A tryptophan on a surface strand is the landmark of this site, a broad aromatic face that a small helical binder can lean on. It belongs to a chalcone isomerase domain-containing protein from Parahaliea, and the sequence used here may be only one domain of it. The structures and the verdicts on affinity described below all came from calculation; nothing was measured at the bench.

Target sequence: MNTSRSFFLRTCLLATALGAMCANGAAGATEDDLQPVGEARLQVLLWPVYQSRLFAPGGSYNPDARPLRFEITYLRDITADDLVDRTRTEWEHLSLKHPQQEQWLAQLQNLWPDVQEGDTLSLVLDETSSRFYFNNDLLGEMPDAAFGPQFLAIWLSPATSRPELREALLGIAGD

The binder was a 66-residue minibinder made of three helices.

Starting design: SHLEFLELNYKEQKKYVKPEEQEEFKKFFEKAFKKLKNADGMSSEEKMDFILDVVDEALNKFIGLL

Modelled complex:
């Protein structure tokens, strides 16, 4: 399978002239082209914690495709301090260490509000940056292109703390 | 009992806590158990409110973004 994918990528240099029109369409995709990939819910005993959703062009996850949208609807109140602390510990769990990581955490601390039950925090990844939305309002931009993939790795890395949630978000478990 | 209810929540939440945070999580709940055991002056309702606050705080601190 992996050798076939590599062979198809080499064959795609010739079909890239034909598939380049499709790939250029994907490279030029807008947020209007986003379709659902999957969704996951975290619940502990009697306490729902959050619902999450992943959106991608064509409804299939490709880690290189843009835009990507990831939404979290919180099912409980959580402070911004706790959200930042959890982000830090999840990156530690994944053994991720970007040189700007502490600056990013400080930016998130300034950007994120406390959330209440029913609030939605969304991240849209573009090719050069990413943007957070709170209940459909733009909160701000993370201008480093490396931020978005590292943040999404919390849910989408094979080493994620919750592989069942990852599978649901990627559309693997539900289809 | 109140102690049994706190124990149930500890055991259930523990399943969702990352291995590297288990010791901190255990210490968080040990403080709560000690406080509840020494709560002779609290009503049954006050004990329940305390337990729910502990459970809520632990969910946010140890489980939140998962």
């Amino acid at each position: 399978m992996n050798t076939s994918r590599s062979f198809f990528l080499r064959t795609c240099l010739l079909a890239t002239a034909l598939g380049a029109m499709c790939a250029n369409g994907a490279a030029g995709a807008t947020e209007d082209d986003l379709q659902p990939v999957g969704e996951a819910r975290l619940q502990v005993l009697l306490w729902p914690v959050y619902q999450s959703r992943l959106f991608a062009p064509g409804g299939s996850y490709n880690p290189d495709a843009r835009p990507l949208r990831f939404e979290i609807t919180y099912l409980r109140d959580i402070t911004a301090d706790d959200l930042v602390d959890r982000t830090r510990t999840e990156w530690e769990h994944l053994s991720l260490k970007h040189p700007q990581q502490e600056q990013w955490l400080a930016q998130l601390q300034n950007l994120w509000p406390d959330v209440q039950e029913g609030d939605t925090l969304s991240l849209v990844l573009d090719e050069t940056s990413s943007r957070f939305y709170f209940n459909n309002d733009l909160l701000g931009e993370m201008p480093d292109a490396a931020f978005g993939p590292q943040f999404l790795a919390i849910w989408l890395s094979p080493a994620t703390s919750r592989p069942e949630l990852r599978e649901a978000l990627l559309g693997i478990a539900g289809d | 009992s109140h102690l049994e209810f706190l124990e149930l929540n500890y055991k259930e939440q523990k399943k969702y806590v990352k291995p590297e945070e288990q010791e901190e999580f255990k210490k968080f709940f040990e403080k709560a158990f000690k406080k509840l055991k020494n709560a002779d002056g609290m009503s049954s309702e006050e004990k329940m409110d305390f337990i729910l606050d502990v459970v809520d705080e632990a969910l946010n601190k140890f489980i939140g973004l998962l």

The landmark tryptophan is the target's Trp47. Beside it on the strands lie Leu42, Val44 and Leu45, which give this side of the site a greasy character. Next to them is a charged helix carrying Arg86, Glu90 and His93, with Thr89 among them. Farther round, Tyr50, Tyr74 and Trp155 form a second aromatic patch, and Arg76 and Arg162 add positive charge at the margins. In the starting model, binder helix 1 ran over the strands, with Phe5 and Asn9 on Trp47 and Leu8 on Leu45. Helix 2 faced the charged helix, where Glu21 formed a salt bridge with Arg86. Helix 3 brought Leu52, Val55 and Leu59 to Trp47, paired Asp56 with Arg76, and led into a short tail near the second aromatic patch. This design was the first baseline.

The first variant carried p.Asn60Val, on helix 3. The side chain of Asn60 hydrogen-bonded to the target's Arg76 and to the backbone of Asp77, and it also packed against Ile78. The substitution was expected to leave affinity about unchanged, so the baseline stayed. Val60 gave up both hydrogen bonds and rested on the target's Asp82 instead. The polar contacts of Asn60 were probably contributing little to the predicted affinity.

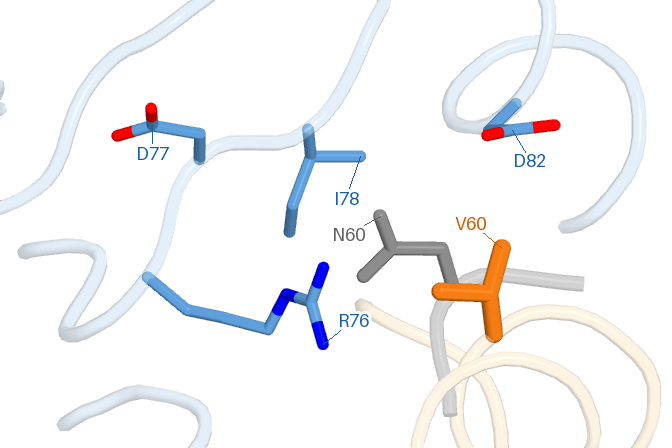
Close-up of p.Asn60Val, with the old side chain in gray, the new one in orange and the target's Arg76, Asp77, Ile78 and Asp82 in blue. These views use one predicted model apiece and draw its polar contacts as dashes; the description keeps to bonds found in a majority of the models.

Next came p.Tyr16Phe, on helix 1. Tyr16 lay against the target's Leu42 and Val44, while its backbone hydrogen-bonded to Arg162. Affinity was expected to hold steady, and the starting design remained the baseline. Phe16 kept all of these contacts and also packed on Arg162. Since the two side chains differ only by a hydroxyl, the likely reading is that the aromatic ring mattered more than that polar group.

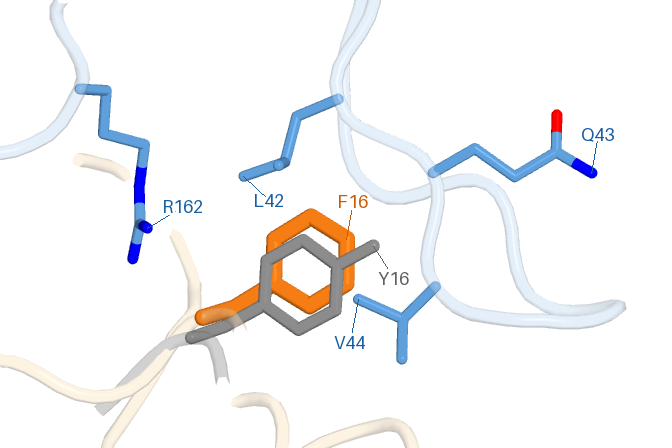
Close-up of p.Tyr16Phe with the target's Leu42, Gln43, Val44 and Arg162.

The third variant, p.Lys18Leu, changed the loop between helices 1 and 2. Lys18 had mixed company: a salt bridge with the target's Glu90, a hydrogen bond to Thr89, and packing on Thr89, Glu90, His93 and Ser161, but also the like charge of Arg86 close by. The substitution was expected to enhance affinity, and this variant became the new baseline. Leu18 still packed on Thr89, Glu90 and His93, though the salt bridge and the hydrogen bond were gone. Relief from the repulsion with Arg86 may have outweighed the lost polar contacts.

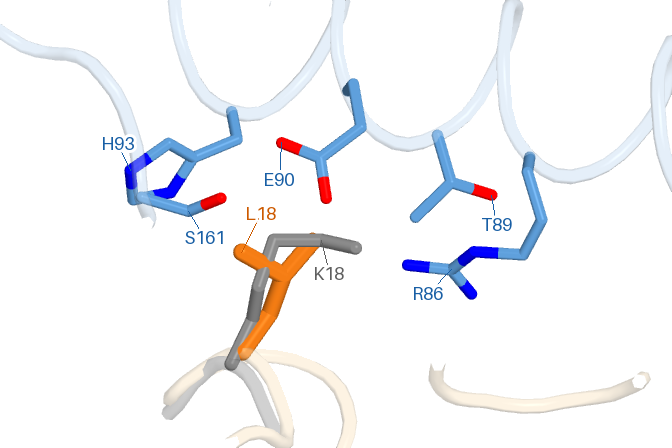
Close-up of p.Lys18Leu with the target's Arg86, Thr89, Glu90, His93 and Ser161.

On that baseline, one variant combined p.Glu21Leu, on helix 2, with p.Leu52Tyr, on helix 3. Glu21 formed a salt bridge with the target's Arg86 and packed on Thr89; Leu52 packed on Trp47. Together the two were expected to reduce affinity, and the baseline was kept. Leu21 still touched Thr89 but had no charge to offer Arg86, while Tyr52 stayed on Trp47. The missing salt bridge is a plausible cause, although this pair could not show which substitution was responsible.

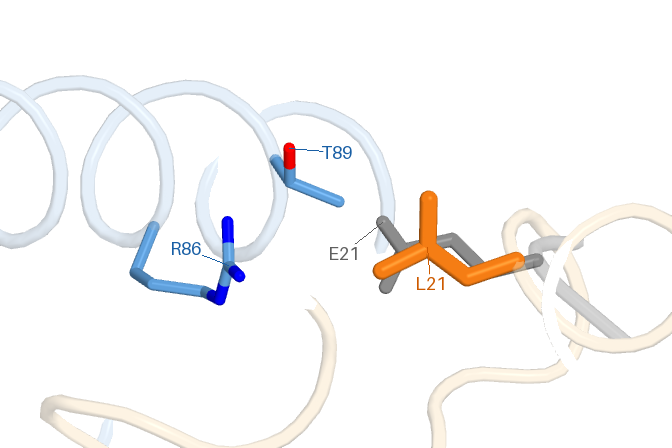
Close-up of p.Glu21Leu with the target's Arg86 and Thr89.

Another pair joined p.Tyr16Leu, on helix 1, to p.Glu20Lys, at the start of helix 2. In the baseline, Tyr16 packed on the target's Leu42 and Val44, its side chain hydrogen-bonded to the backbone of Gln43, and its own backbone bonded to Arg162. Glu20 hydrogen-bonded to His93 and packed on it. The pair was expected to reduce affinity and was not carried forward. Leu16 held on to Leu42 and the Arg162 backbone bond but lost Val44, and Lys20 turned to a salt bridge with the target's Glu92. Losing the aromatic ring may have hurt, yet the charge reversal at position 20 could have contributed as well.

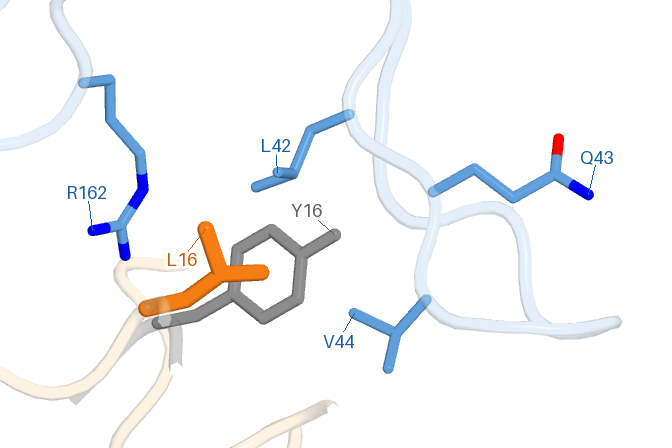
Close-up of p.Tyr16Leu with the target's Leu42, Gln43, Val44 and Arg162.

Position 21 was then changed alone, by p.Glu21Gly. As before, Glu21 was paired with the target's Arg86 and resting on Thr89. This substitution was expected to reduce affinity, which left the baseline in place. Gly21 made no lasting contact with the target. Loss of the negative charge opposite Arg86 is the simplest inference, and it would also suit the earlier result with leucine.

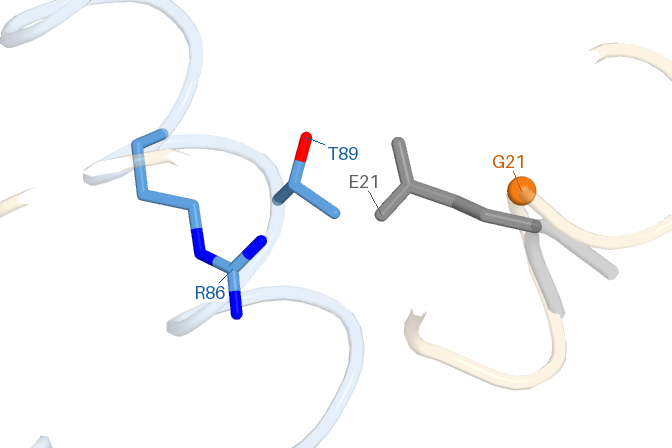
Close-up of p.Glu21Gly with the target's Arg86 and Thr89.

The variant p.Gly41Asp lay in the loop between helices 2 and 3, where Gly41 had no steady contact with the target. The substitution was expected to make little difference to affinity, and the baseline did not change. Asp41 touched nothing on the target either, so a near-neutral result is what one would expect from a residue outside the interface.

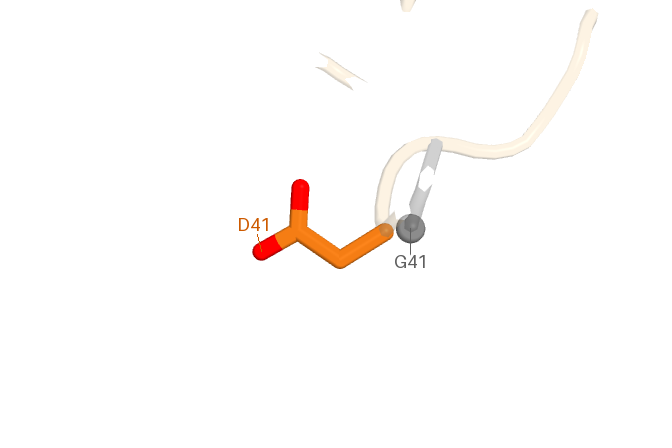
Close-up of p.Gly41Asp, with no target residue close enough to be drawn.

Near the end of helix 3, p.Ile63Phe replaced a residue whose side chain packed on the target's Val44. The substitution was expected to reduce affinity greatly, and the baseline stood. Phe63 no longer rested on Val44; what it had was a backbone hydrogen bond to Arg86. Its neighbors moved too: Leu65 shifted from Leu83 to Tyr50, and Leu66 from Glu90 to Leu83. The larger ring was perhaps too big for the space that isoleucine had filled.

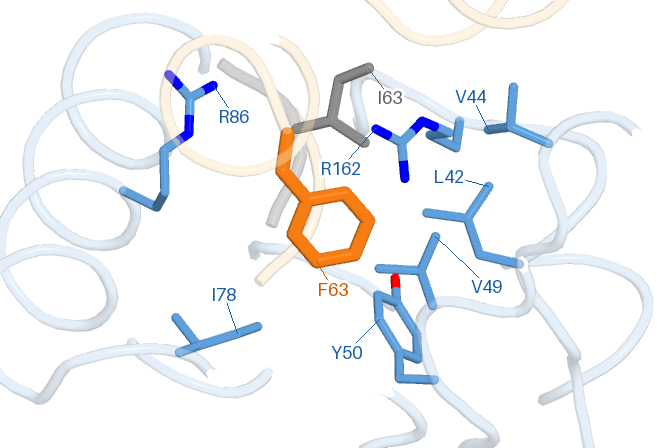
Close-up of p.Ile63Phe with the target's Leu42, Val44, Val49, Tyr50, Ile78, Arg86 and Arg162.

The next variant returned to position 60 with p.Asn60Phe. Asn60 was hydrogen-bonding to the target's Arg76 and to the backbone of Asp77. This time the substitution was expected to reduce affinity, and the baseline was retained. Phe60 packed on Arg76, but both hydrogen bonds had gone, as had the backbone bond from Phe62 to Arg86. Valine gave up the same two side-chain bonds without a predicted penalty, so the bulk of phenylalanine is the likelier problem.

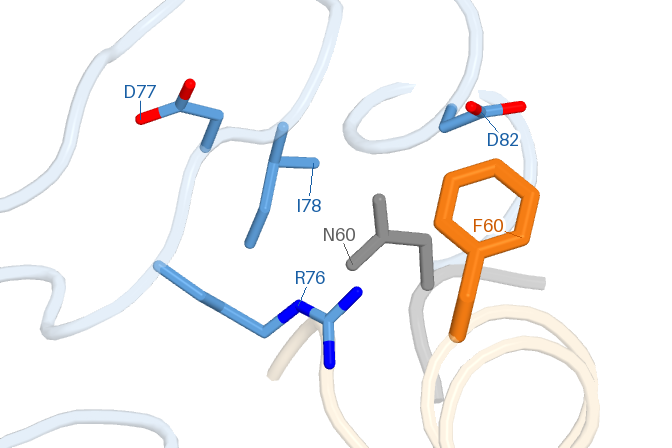
Close-up of p.Asn60Phe with the target's Arg76, Asp77, Ile78 and Asp82.

The variant p.Phe62Tyr altered a helix 3 residue whose recorded link to the target was a backbone hydrogen bond to Arg86. It was expected to leave affinity much as it was, so the baseline carried on. Tyr62 had only a marginal contact with Arg86. With the aromatic ring preserved and no side-chain contact at stake, the small effect seems reasonable.

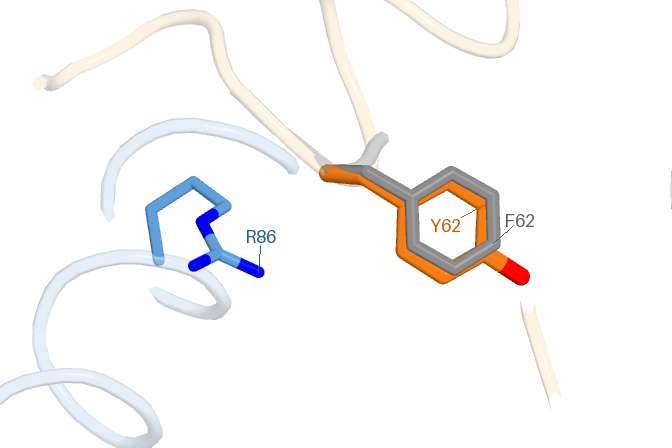
Close-up of p.Phe62Tyr with the target's Arg86.

On the opposite side of the site, p.Leu52Val trimmed a helix 3 residue that packed on the target's Trp47. Affinity was expected to stay about level, and the baseline was unaltered. Val52 fell short of any steady contact, and Ile63 no longer packed on Val44. The contact between Leu52 and Trp47 was probably not essential, with other binder residues already on that tryptophan.

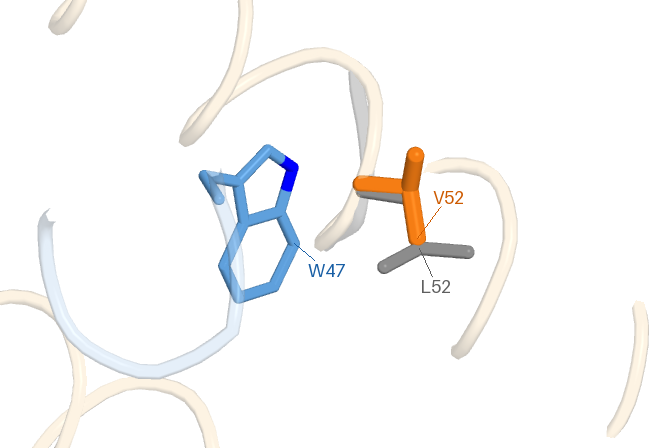
Close-up of p.Leu52Val with the target's Trp47.

The variant p.Glu12Leu changed a helix 1 residue that packed on the target's Leu45. The substitution was expected to reduce affinity, and the baseline was not replaced. Leu12 still packed on Leu45, but Leu8 lost its own contact there and Leu52 came away from Trp47. On size and polarity alone, leucine against leucine looks favorable, so these contacts do not clearly explain the result.

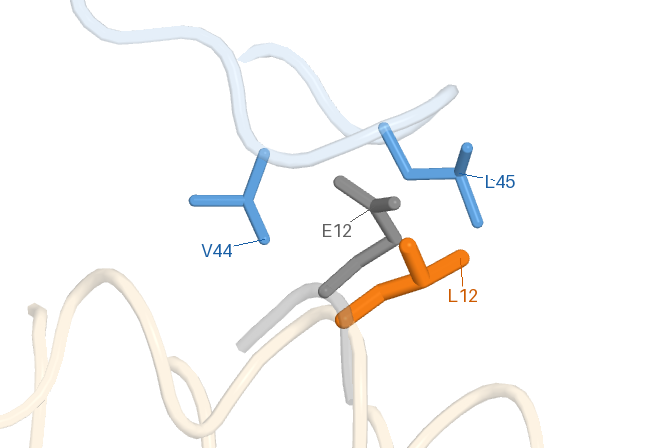
Close-up of p.Glu12Leu with the target's Val44 and Leu45.

Position 52 came up again as p.Leu52Lys, a much larger change in character for the residue resting on Trp47. Even so, it was expected to have little effect on affinity, and the baseline remained. Lys52 made no steady contact with the target. Like the valine result, this suggests that the position tolerates quite different side chains.

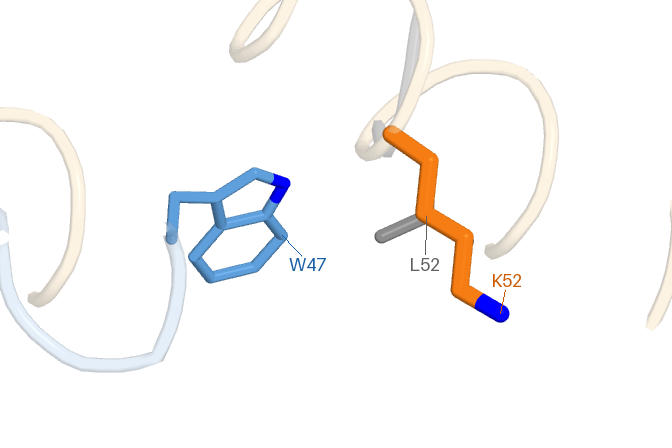
Close-up of p.Leu52Lys with the target's Trp47.

One variant then paired p.Ile63Gln with p.Leu66Glu, at the last residue of the binder. Ile63 packed on the target's Val44. Leu66 packed on Arg86, Glu90, Ile154 and Trp155, and its backbone hydrogen-bonded to Arg162. The pair was expected to reduce affinity greatly, and the baseline held. The model did not place this variant reliably on the target, so no new contacts can be read from it. A polar and a charged side chain may have suited these largely nonpolar surroundings poorly, but the two effects were not separated.

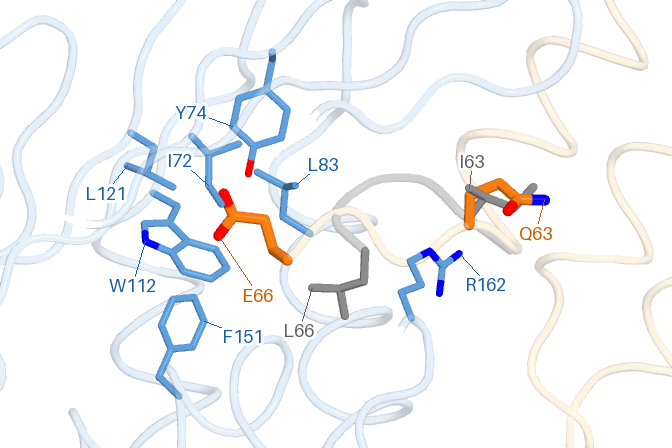
Close-up of p.Leu66Glu and p.Ile63Gln, with the variant laid onto the earlier design's pose and the target's Ile72, Tyr74, Leu83, Trp112, Leu121, Phe151 and Arg162 drawn.

The same final residue was changed alone in p.Leu66Gly, which removed the side chain that had packed on Arg86, Glu90, Ile154 and Trp155. The substitution was expected to enhance affinity greatly, and it gave the new baseline. Gly66 kept the backbone hydrogen bond to the target's Arg162 and added one to Tyr50. Nearby, the backbone of Gly64 bonded to Tyr74 and Leu65 reached Trp112. Without a side chain at its end, the tail may have been freer to settle into the aromatic patch.

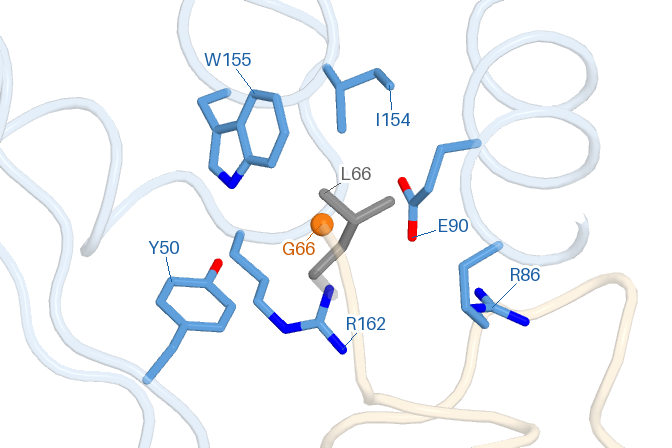
Close-up of p.Leu66Gly with the target's Tyr50, Arg86, Glu90, Ile154, Trp155 and Arg162.

To this baseline a further variant added p.Gln13Phe, on helix 1, and p.Glu57Lys, on helix 3. Gln13 packed on the target's Val44, while Glu57 had no steady contact. Together they were expected to enhance affinity, and the variant became the baseline. Phe13 covered both Val44 and Trp47; Lys57 still touched nothing. Phe5 also gained Leu46, and Asn9 gained a hydrogen bond to Trp47. The added aromatic surface at position 13 is the likelier source of the gain, but the pair was not tested apart.

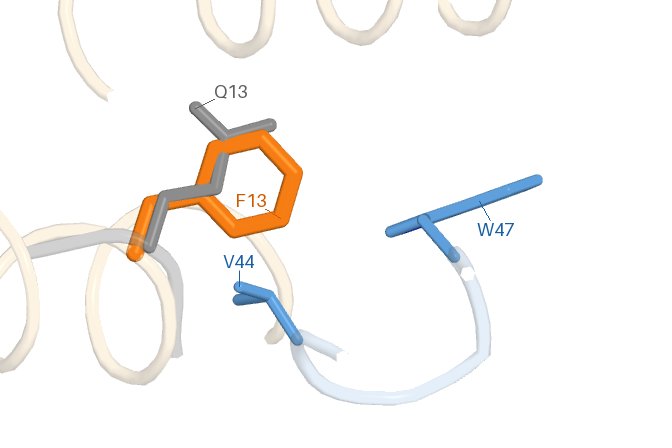
Close-up of p.Gln13Phe with the target's Val44 and Trp47.

With Phe13 packed on the target's Val44 and Trp47, p.Phe13Trp put a larger aromatic in its place. It was expected to reduce affinity greatly, so the baseline was left as it was. Trp13 still packed on both residues, but Phe5 lost Leu46 and Trp47, and Asn9 lost its hydrogen bond to Trp47. The extra size probably crowded the neighbors on helix 1.

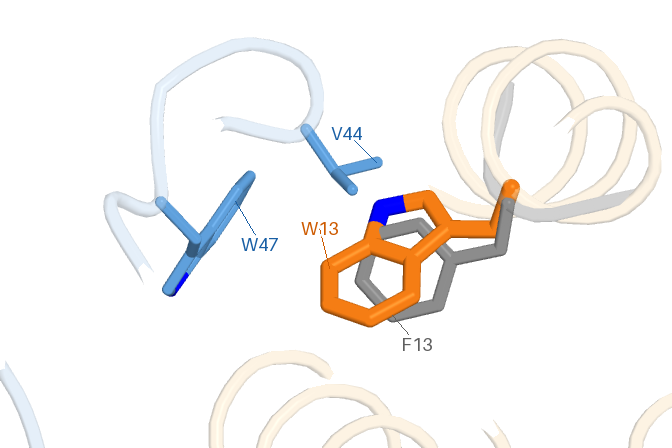
Close-up of p.Phe13Trp with the target's Val44 and Trp47.

The variant p.Glu20Thr shortened a helix 2 residue that hydrogen-bonded to the target's His93 and packed on it. Affinity was expected to be essentially unchanged, and the baseline was kept. Thr20 made no steady contact with the target, which implies that the link to His93 added little to the predicted affinity.

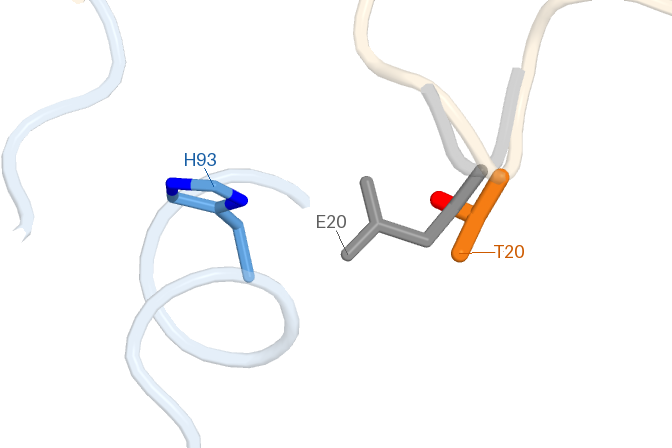
Close-up of p.Glu20Thr with the target's His93.

The best design overall was therefore the variant that introduced Phe13 and Lys57, built on Leu18 and Gly66. It was expected to bind with greatly enhanced affinity relative to the starting design, and its interface was modelled with confidence.

Final design: SHLEFLELNYKEFKKYVLPEEQEEFKKFFEKAFKKLKNADGMSSEEKMDFILDVVDKALNKFIGLG

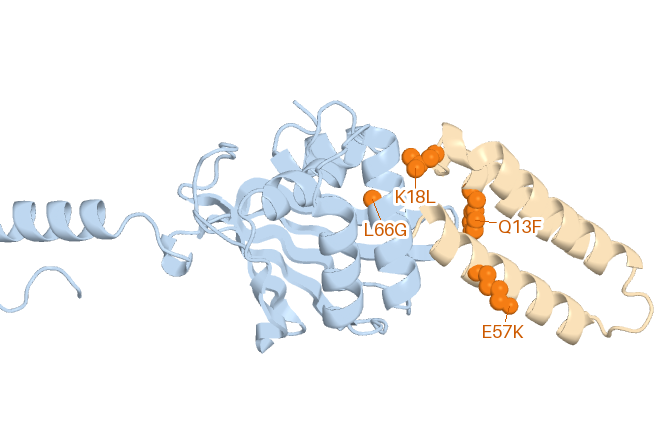
The whole final complex, with the target in pale blue, the binder in pale orange and the side chains that differ from the start shown as orange spheres.

What the predictions favored was a binder that covered the target's Trp47 and Val44 with nonpolar side chains of the right size. At position 13 phenylalanine looked best, although it arrived together with p.Glu57Lys; tryptophan, tested alone, was too much. Position 63 favored isoleucine. Phenylalanine there carried a large predicted cost, and glutamine failed only in company with a change at position 66. Position 16 accepted tyrosine or phenylalanine, while the doubt over leucine remains because Glu20 changed with it.

Facing the charged helix, the target's Arg86 called for a negative partner, and Glu21 was worth keeping. Position 18, close to the same arginine, did better with leucine than with lysine. Glu20 could become threonine at no predicted cost, but lysine there was never tested alone. Glu12 was also better left in place than changed to leucine, for reasons the contacts do not show.

At the tail, glycine at position 66 was strongly favored over leucine, leaving the backbone to bond with Tyr50 and Arg162 while Leu65 occupied the aromatic patch. A glutamate at the end was part of a poor pair and has little to recommend it. Position 60 took asparagine or valine but not phenylalanine. Positions 41, 52 and 62 were forgiving in the substitutions tried singly, so they offer room for other design needs. Val55, Asp56, Leu59 and Leu65 made contacts in the final model but were never varied, so their importance is still an open question.